The target is an ester cyclase from Actinomycetes, possibly a single domain of the full protein. The site in question is a patch of helix and neighbouring loops and strands, where exposed nonpolar side chains lie among polar and charged ones.

The target sequence is: MTDDHAVEQANAEITRRWFTGGWTTDPDMADDVFSPQFRTNGLLVGVRGPLETVRRRLAAFPDLETEIEDLISAADKVVVRVRWTGTQTGDYSGVPAGGKRVEVRVMSIWRFAEGKVVDNWTIQDQFSLLQQTGYLSQDLTTAQGRRYAAAD

The starting binder, a nanobody, is: QVQLVESGGGSVQAGGSLRLSCAASGVDISEANLGWFRQAPGKQREFVAAINPEGDSTYYADSVKGRFTITRDNAKNTMYLQMDSLKPEDTAVYYCNARDVRKDTPVRIYWGQGTQVTVSS

This is the structural model for those sequences.
């Protein structure tokens, strides 16, 4: 249906605008994107949840950049594969800053209702993040595998 | 409302020194993470140096380690970048950055307008 396709395109556009950093120039954008009843992984966080996520990242990674690697909009959902990068110059997730550059991948499923995001099911590659910051040893693989993969 | 104003840029011969200043107004930088970034023509903006609010942790890009020193003077609401042993590769517009990340306020990120540094061989 043409109307269904238009809704899917609108949801995709909202998703793209959020991840391209529109909120850094328009802090009120979060109210337009997220429902007050917004849940992340089942937890009710409202509009403040996404804002807090951005705050923590920007506090620690002043050169934060985000790129959508893939986006699929179907029915009331948008699936997004996102990569973000930055140099850690502030504490983050309990890890002291070490000045390391990181590249972190996130996969998320957003559910829309009435033009706003109401659910986010998301996973971040936290293990890779912790290795890249130096908090976790790159030797945490098996001894045989680590030696063969030590280029990283 | 918040302004970061860089100064101290200019032209210098390779091997020379410059000291950049970033004066803040409209925000108290004493609790902010501060940094310097640079952008050469046709290149992406790159990280140069950063300093935490307490002033006891500093970070530098590999290309400038040992040559550049970031400091902050909270009483003057100003941060500095001392650039020694300058190379032609250091030619760029230098931007100061402040992130006010106090938990009880909205995220605030401020960039200066930039100051040109030109290093001739």
């Amino acid at each position: 249906m043409t109307d269904d396709h238009a809704v899917e395109q609108a949801n995709a556009e909202i998703t793209r605008r959020w991840f391209t950093g529109g909120w850094t120039t328009d802090p009120d954008m979060a109210d337009d994107v997220f429902s007050p009843q917004f849940r992340t992984n089942g937890l009710l966080v409202g509009v403040r949840g996404p804002l807090e996520t951005v705050r923590r990242r920007l506090a620690a990674f002043p050169d934060l950049e985000t790129e959508i690697e893939d986006l699929i909009s179907a029915a009331d959902k948008v699936v997004v594969r996102v990569r973000w990068t930055g140099t850690q110059t502030g504490d983050y997730s309990g890890v002291p800053a070490g000045g390391k550059r990181v590249e972190v991948r996130v996969m998320s499923i957003w559910r829309f209702a009435e033009g706003k995001v109401v659910d986010n099911w998301t996973i971040q590659d936290q293990f890779s993040l912790l290795q890249q910051t130096g908090y976790l040893s790159q030797d945490l693989t098996t001894a045989q595998g680590r030696r063969y993969a030590a280029a990283d | 409302q918040v302004q970061l104003v860089e100064s101290g840029g200019g032209s210098v011969q390779a091997g020379g020194s410059l000291r950049l200043s970033c004066a803040a107004s409209g925000v108290d930088i004493s609790e902010a993470n501060l940094g310097w970034f640079r952008q050469a023509p046709g290149k992406q903006r790159e990280f140069v140096a950063a300093i935490n609010p307490e002033g006891d942790s500093t970070y530098y890009a590999d290309s400038v380690k040992g040559r550049f020193t970031i400091t902050r003077d909270n009483a003057k609401n100003t941060m500095y970048l001392q650039m020694d042993s300058l190379k032609p590769e250091d030619t760029a517009v230098y931007y100061c950055n402040a992130r006010d990340v106090r938990k009880d306020t909205p995220v605030r990120i401020y960039w200066g307008q930039g100051t040109q540094v030109t290093v001739s061989s």

Residues are numbered sequentially along each chain, not by an antibody scheme. All structures and outcomes here come from computer prediction, not experiment. Each step edits the working design, the best so far, which is initially the starting nanobody and has no reliable pose on the target.

Is predicted binding tighter, looser or the same with Lys103 to Trp and Val107 to Glu, both in the binder's CDR3 loop? Looser. The edits swap a positive charge for an aromatic ring and a nonpolar side chain for an acid. Neither version docks convincingly, so contacts cannot explain the loss, and both edits are dropped.

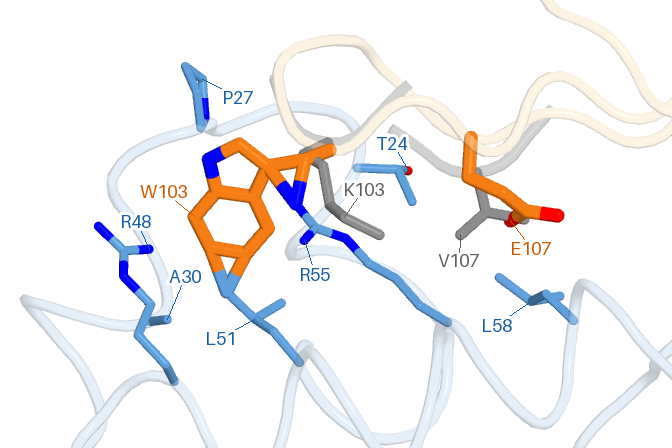
Lys103 to Trp and Val107 to Glu near target Pro27, Arg55 and Leu58, with the old binder overlaid on the new pose, old side chains gray, new ones orange and target residues blue. Each close-up shows one of several predicted models, with close polar atoms joined by dashes; the text counts only contacts that most of the models share.

Would Arg99 to Leu and Lys103 to Glu make the binder better or worse in the prediction? Worse. CDR3 becomes considerably less positive, but again there is no dependable pose to interpret. The starting sequence stays.

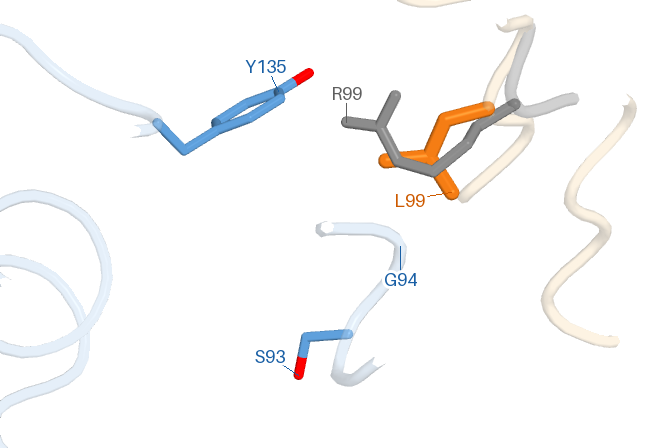
Arg99 to Leu near target Ser93, Gly94 and Tyr135, with the old binder overlaid on the new pose.

What does Asn33 to Ile, in CDR1, do to computed binding strength? It increases it. A credible pose appears, with Ile33 against the target's Ala59. A nonpolar side chain probably suits that exposed methyl group better than an amide, which needs hydrogen-bond partners. Ile33 enters the working design.

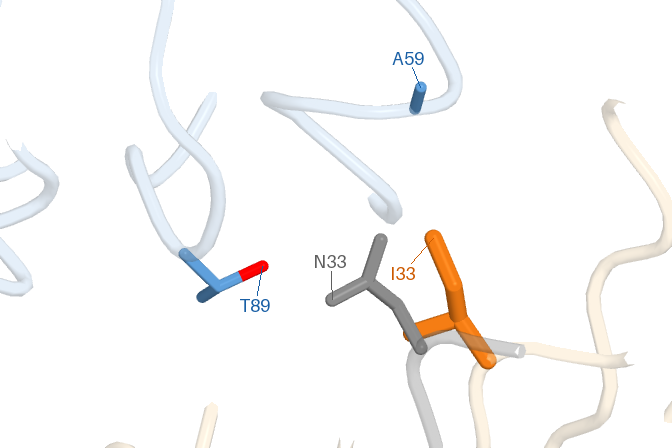
Asn33 to Ile, with target Ala59 and Thr89.

Is Arg99 to Leu, on its own, tolerated without loss of predicted affinity? No, the loss is large. In the working design, Arg99 hydrogen-bonds to the backbone of the target's Leu58 and rests against its Pro62. Leucine's side chain cannot make that bond, which may be why the pose becomes unreliable. Arg99 stays.

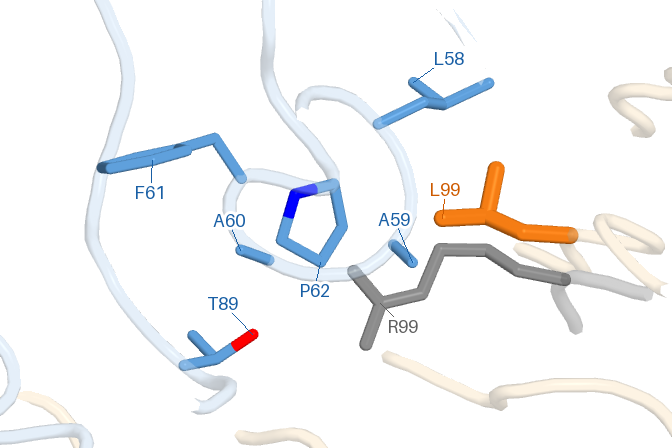
Arg99 to Leu, with target Leu58, Ala59 and Pro62.

Does Ile109 to Ser, in CDR3, tighten or loosen modelled binding? It loosens it. Ile109 only grazes the target's Leu58, yet with serine no clear pose remains. A small polar side chain may offer too little cover for that leucine. The edit is discarded.

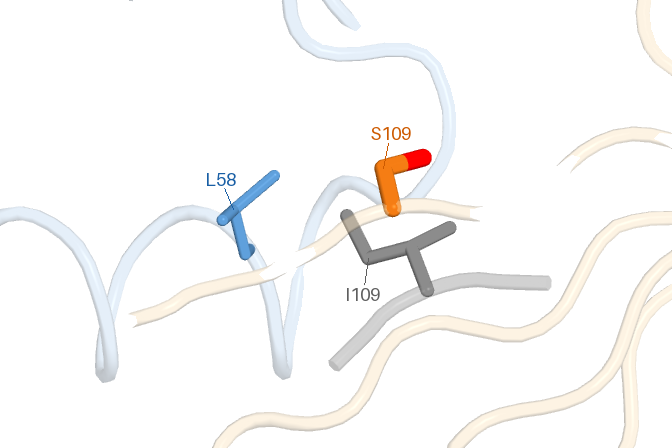
Ile109 to Ser, with target Leu58.

Would the binder be expected to fare better or worse with Arg99 to Thr? Worse, though by less than with leucine. Threonine is probably too short to reproduce arginine's bond to the target's Leu58 backbone, and the pose again becomes uncertain. The working design is unchanged.

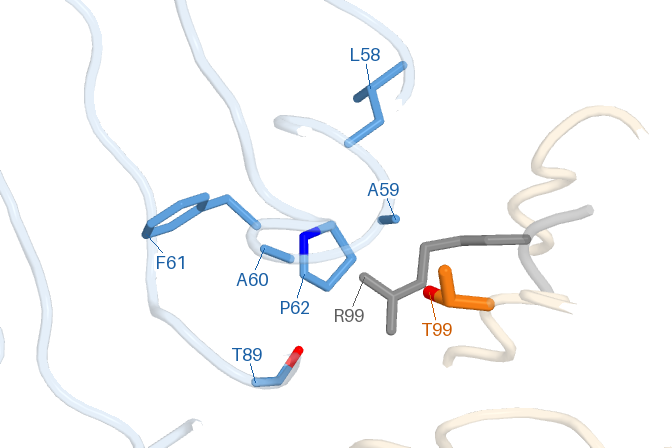
Arg99 to Thr, with target Leu58, Ala59 and Pro62.

How do Arg99 to Leu and Thr105 to Ser together affect predicted binding strength? It decreases sharply, and the pose is lost. The binder's Thr105 has no stable contact to give up, and Leu99 alone causes a similar fall, so serine evidently offers no rescue. Neither edit is kept.

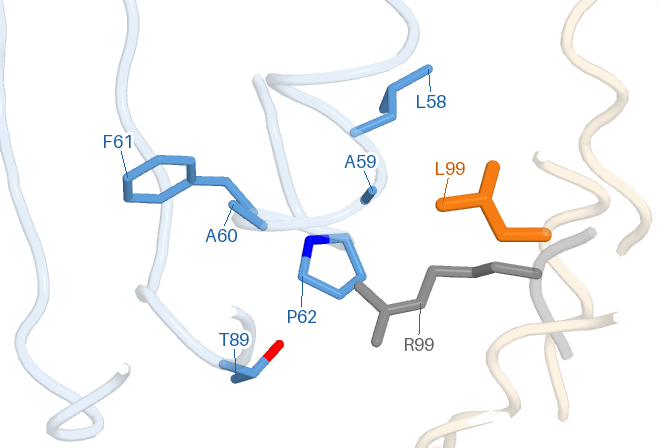
Arg99 to Leu, with target Leu58, Ala59 and Pro62.

Can the binder take Arg99 to Val and Ile109 to Arg without losing computed affinity? Yes, and it even improves greatly. The pose shifts. Val99 gives up the old hydrogen bond but packs against the target's Leu58 and Pro62. Arg109 lies along Leu58, which Ile109 only brushed, and hydrogen-bonds to the backbone of Pro62 and Leu64. Elsewhere, the binder's Ala50, Pro106 and Val107 gain contacts with the target's Thr89, Pro27 and Leu58, respectively.

Arginine plausibly suits this spot because its long stem covers nonpolar surface while its tip reaches backbone carbonyls. It may take over the anchoring role of Arg99, although neither edit is tested alone. Both are carried forward.

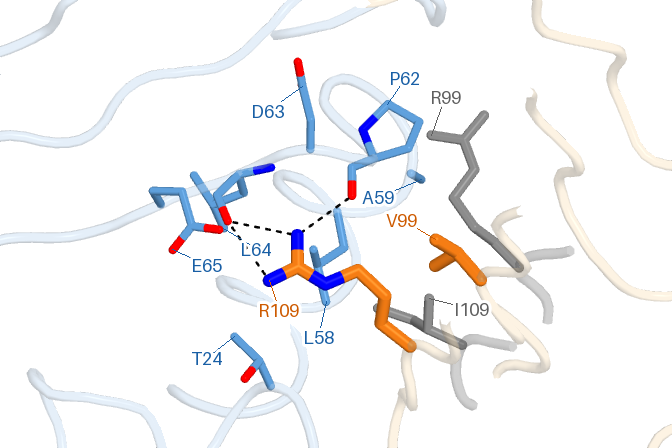
Arg99 to Val and Ile109 to Arg, with target Leu58, Pro62 and Leu64.

What is the predicted verdict on Val99 to Ile with Arg109 to Lys? Much looser binding, and no trustworthy pose. Both edits look conservative, but isoleucine adds bulk against the target's Leu58 and Pro62, and lysine lacks the broad, flat tip that lets arginine bridge backbone groups. Either could be responsible, and both are rejected.

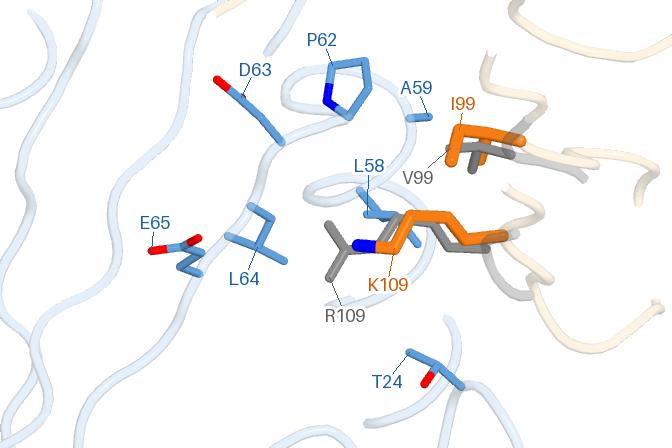
Val99 to Ile and Arg109 to Lys, with target Leu58, Pro62 and Leu64.

Would Ile33 to Val, with Asn97 to Glu in CDR3, make for a better or worse binder in the model? Far worse. The contacts do not explain it: Val33 keeps the target's Ala59 and adds Pro62, while Glu97 packs on Pro62, which Asn97 scarcely reached. An acid near the target's Asp63 might be unfavorable, but that is conjecture. Ile33 and Asn97 stay.

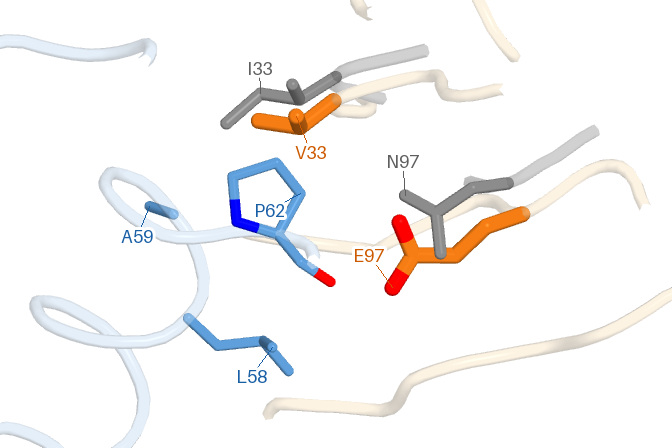
Ile33 to Val and Asn97 to Glu, with target Leu58, Ala59 and Pro62.

What impact do Ala50 to Tyr and Tyr59 to Arg, both in CDR2, have on expected binding strength? It is essentially unaffected. Tyr50 meets the target's Thr89, as alanine did. Arg59 loses tyrosine's contact with Thr89, but still packs on the target's Ala97 and adds a hydrogen bond to its backbone. Elsewhere, binder Gln44 bonds to target Arg101, and binder Val101 replaces Val107 against target Leu58. Gains and losses seem to cancel, and the edits are not adopted.

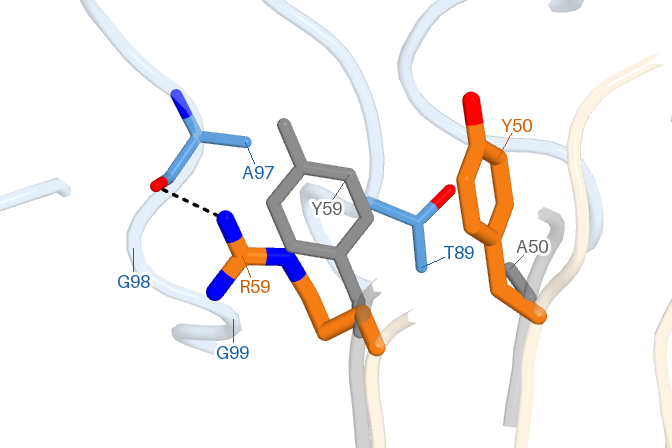
Ala50 to Tyr and Tyr59 to Arg, with target Thr89 and Ala97.

Does predicted affinity survive Val101 to Leu and Arg102 to Ala in the binder's CDR3? Yes, and it improves. Leu101 keeps valine's packing on the target's Ala59, while Ala102 replaces an arginine with no lasting contact. Both positions now hydrogen-bond through their backbones to the target's Arg55. The loop may settle closer with less positive charge near that arginine, or with leucine's longer reach. The pair joins the working design.

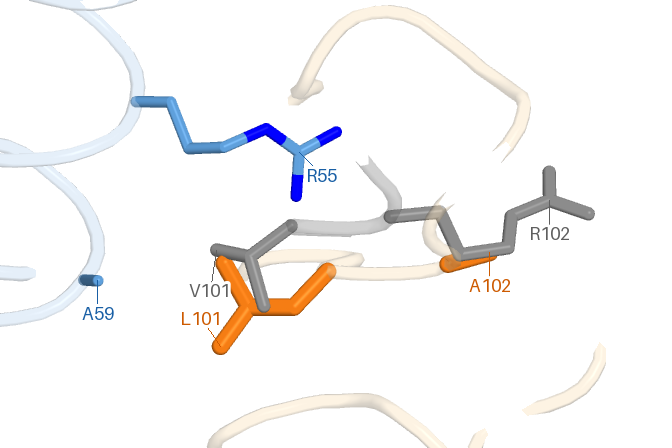
Val101 to Leu and Arg102 to Ala, with target Arg55 and Ala59.

Is modelled binding tighter or looser after Ala50 to Gly and Lys103 to Ala? Looser. Glycine gives up the packing on the target's Thr89, and alanine loses lysine's glancing contact with its Arg55. Either small loss could matter, and glycine may also make CDR2 more flexible. Both edits are set aside.

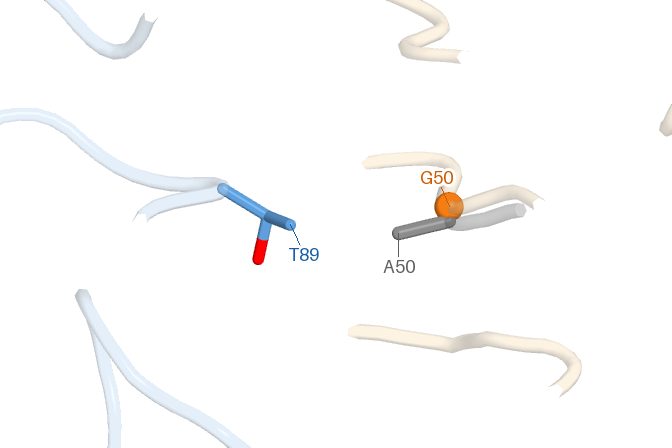
Ala50 to Gly, with target Thr89.

Would Thr105 to Ser alone help or harm the binder in the prediction? Neither. By now the backbone of Thr105 hydrogen-bonds to the target's Arg55, whereas Ser105 makes only faint contact with it. That bond and threonine's methyl group therefore seem to contribute little. With nothing gained, Thr105 stays.

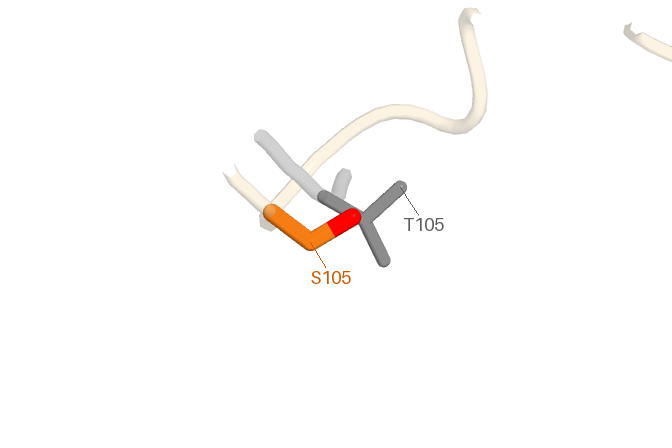
Thr105 to Ser, with no target residue near enough to be drawn.

How does computed binding strength respond to Val107 to Ile? It decreases. Val107 nestles against Val54, Arg55 and Leu58 on the target's helix, while isoleucine keeps Arg55 and Leu58 but loses Val54. The extra carbon apparently spoils the fit, so valine is retained.

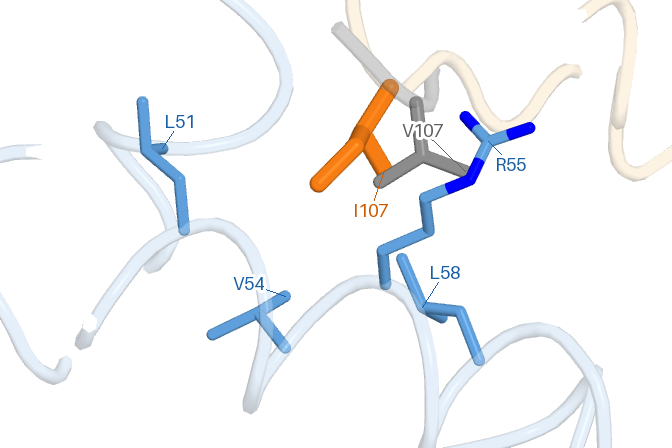
Val107 to Ile, with target Val54, Arg55 and Leu58.

Are Val99 to Phe and Arg109 to Tyr tolerated without loss of predicted affinity? No, it falls steeply, and the pose is no longer credible. Phenylalanine may crowd the target's Leu58 and Pro62, and tyrosine is unlikely to match arginine's bonds to the Pro62 and Leu64 backbone. The effects cannot be separated, and neither edit is kept.

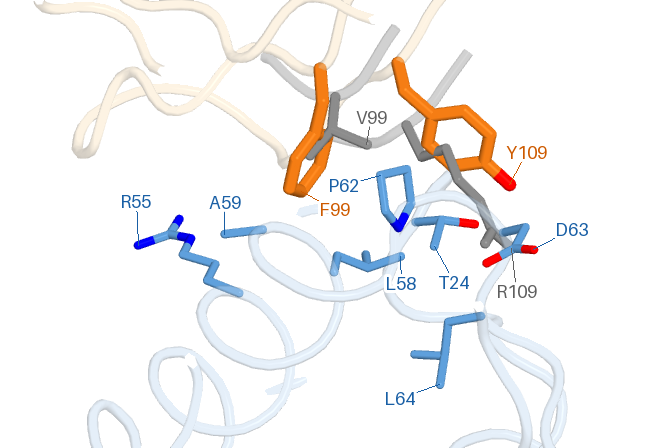
Val99 to Phe and Arg109 to Tyr, with target Leu58, Pro62 and Leu64.

Does the binder's Leu101 to Thr give tighter, looser or similar binding in the model? Looser. Thr101 still touches the target's Ala59, but its backbone bond to Arg55 disappears, and binder Val107 loses target Val54. Valine at this position also lacked the bond, which suggests that leucine helps position the loop. Leu101 stays.

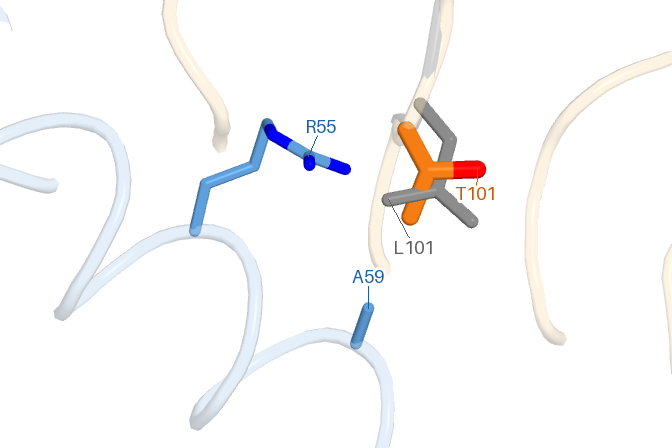
Leu101 to Thr, with target Arg55 and Ala59.

Would Val107 to Leu and Arg109 to Tyr leave a better or worse binder, as computed? Far worse, with no reliable pose. The edits replace both the valine fitted against the target's helix and the arginine bonded to the following loop. Each position has fared badly in earlier edits from this pose, so both may contribute. The pair is dropped.

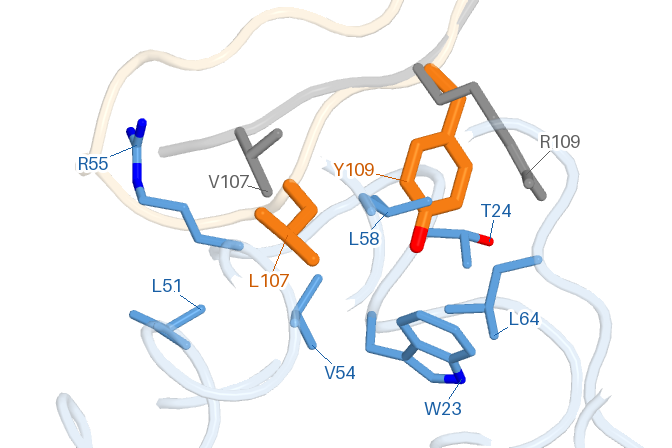
Val107 to Leu and Arg109 to Tyr near target Val54, Arg55, Leu58 and Leu64, with the variant overlaid on the earlier pose.

The best design overall carries Asn33 to Ile, Arg99 to Val, Val101 to Leu, Arg102 to Ala and Ile109 to Arg. It is predicted to bind far better than the start, though its interface is modelled with only moderate confidence.

Its sequence is: QVQLVESGGGSVQAGGSLRLSCAASGVDISEAILGWFRQAPGKQREFVAAINPEGDSTYYADSVKGRFTITRDNAKNTMYLQMDSLKPEDTAVYYCNAVDLAKDTPVRRYWGQGTQVTVSS

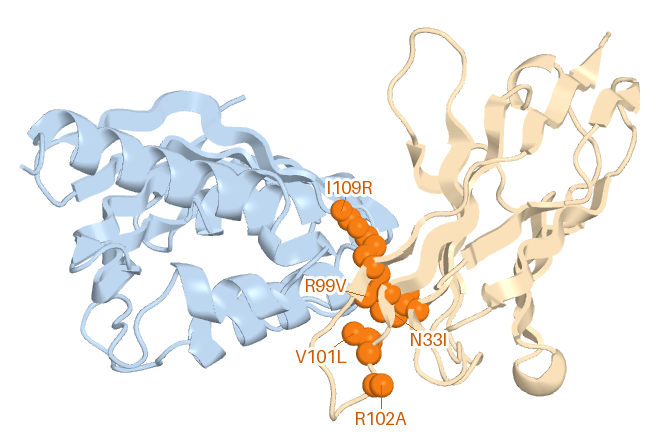
The final complex, with the target pale blue, the binder pale orange and side chains that differ from the start as orange spheres.

On this target, the predictions favor closely fitted nonpolar side chains around the exposed helix. The binder's Ile33 and Leu101 cover target Ala59, Val99 sits against Leu58 and Pro62, and Val107 fits against Val54, Arg55 and Leu58. They also favor hydrogen bonds involving backbone: binder Arg109 reaches the main chain of target Pro62 and Leu64, while the main chain of binder Leu101 and Ala102 engages target Arg55.

Around this core, binder Pro106 and Arg108 pack on target Pro27, and Arg108 bonds to the backbone of target Thr25. Binder Phe37 meets target Asp63, and binder Phe47, Ala50 and Tyr59 cover the patch formed by target Thr87, Thr89 and Ala97. Of these outer positions only 50 and 59 are edited, and they appear to allow some variation.

In the binder, the predictions disfavor extra bulk at 107 and threonine at 101. From paired edits only, they also argue against enlarging Val99, replacing Arg109 even with lysine, combining Val33 with Glu97, and trimming positions 50 and 103 together.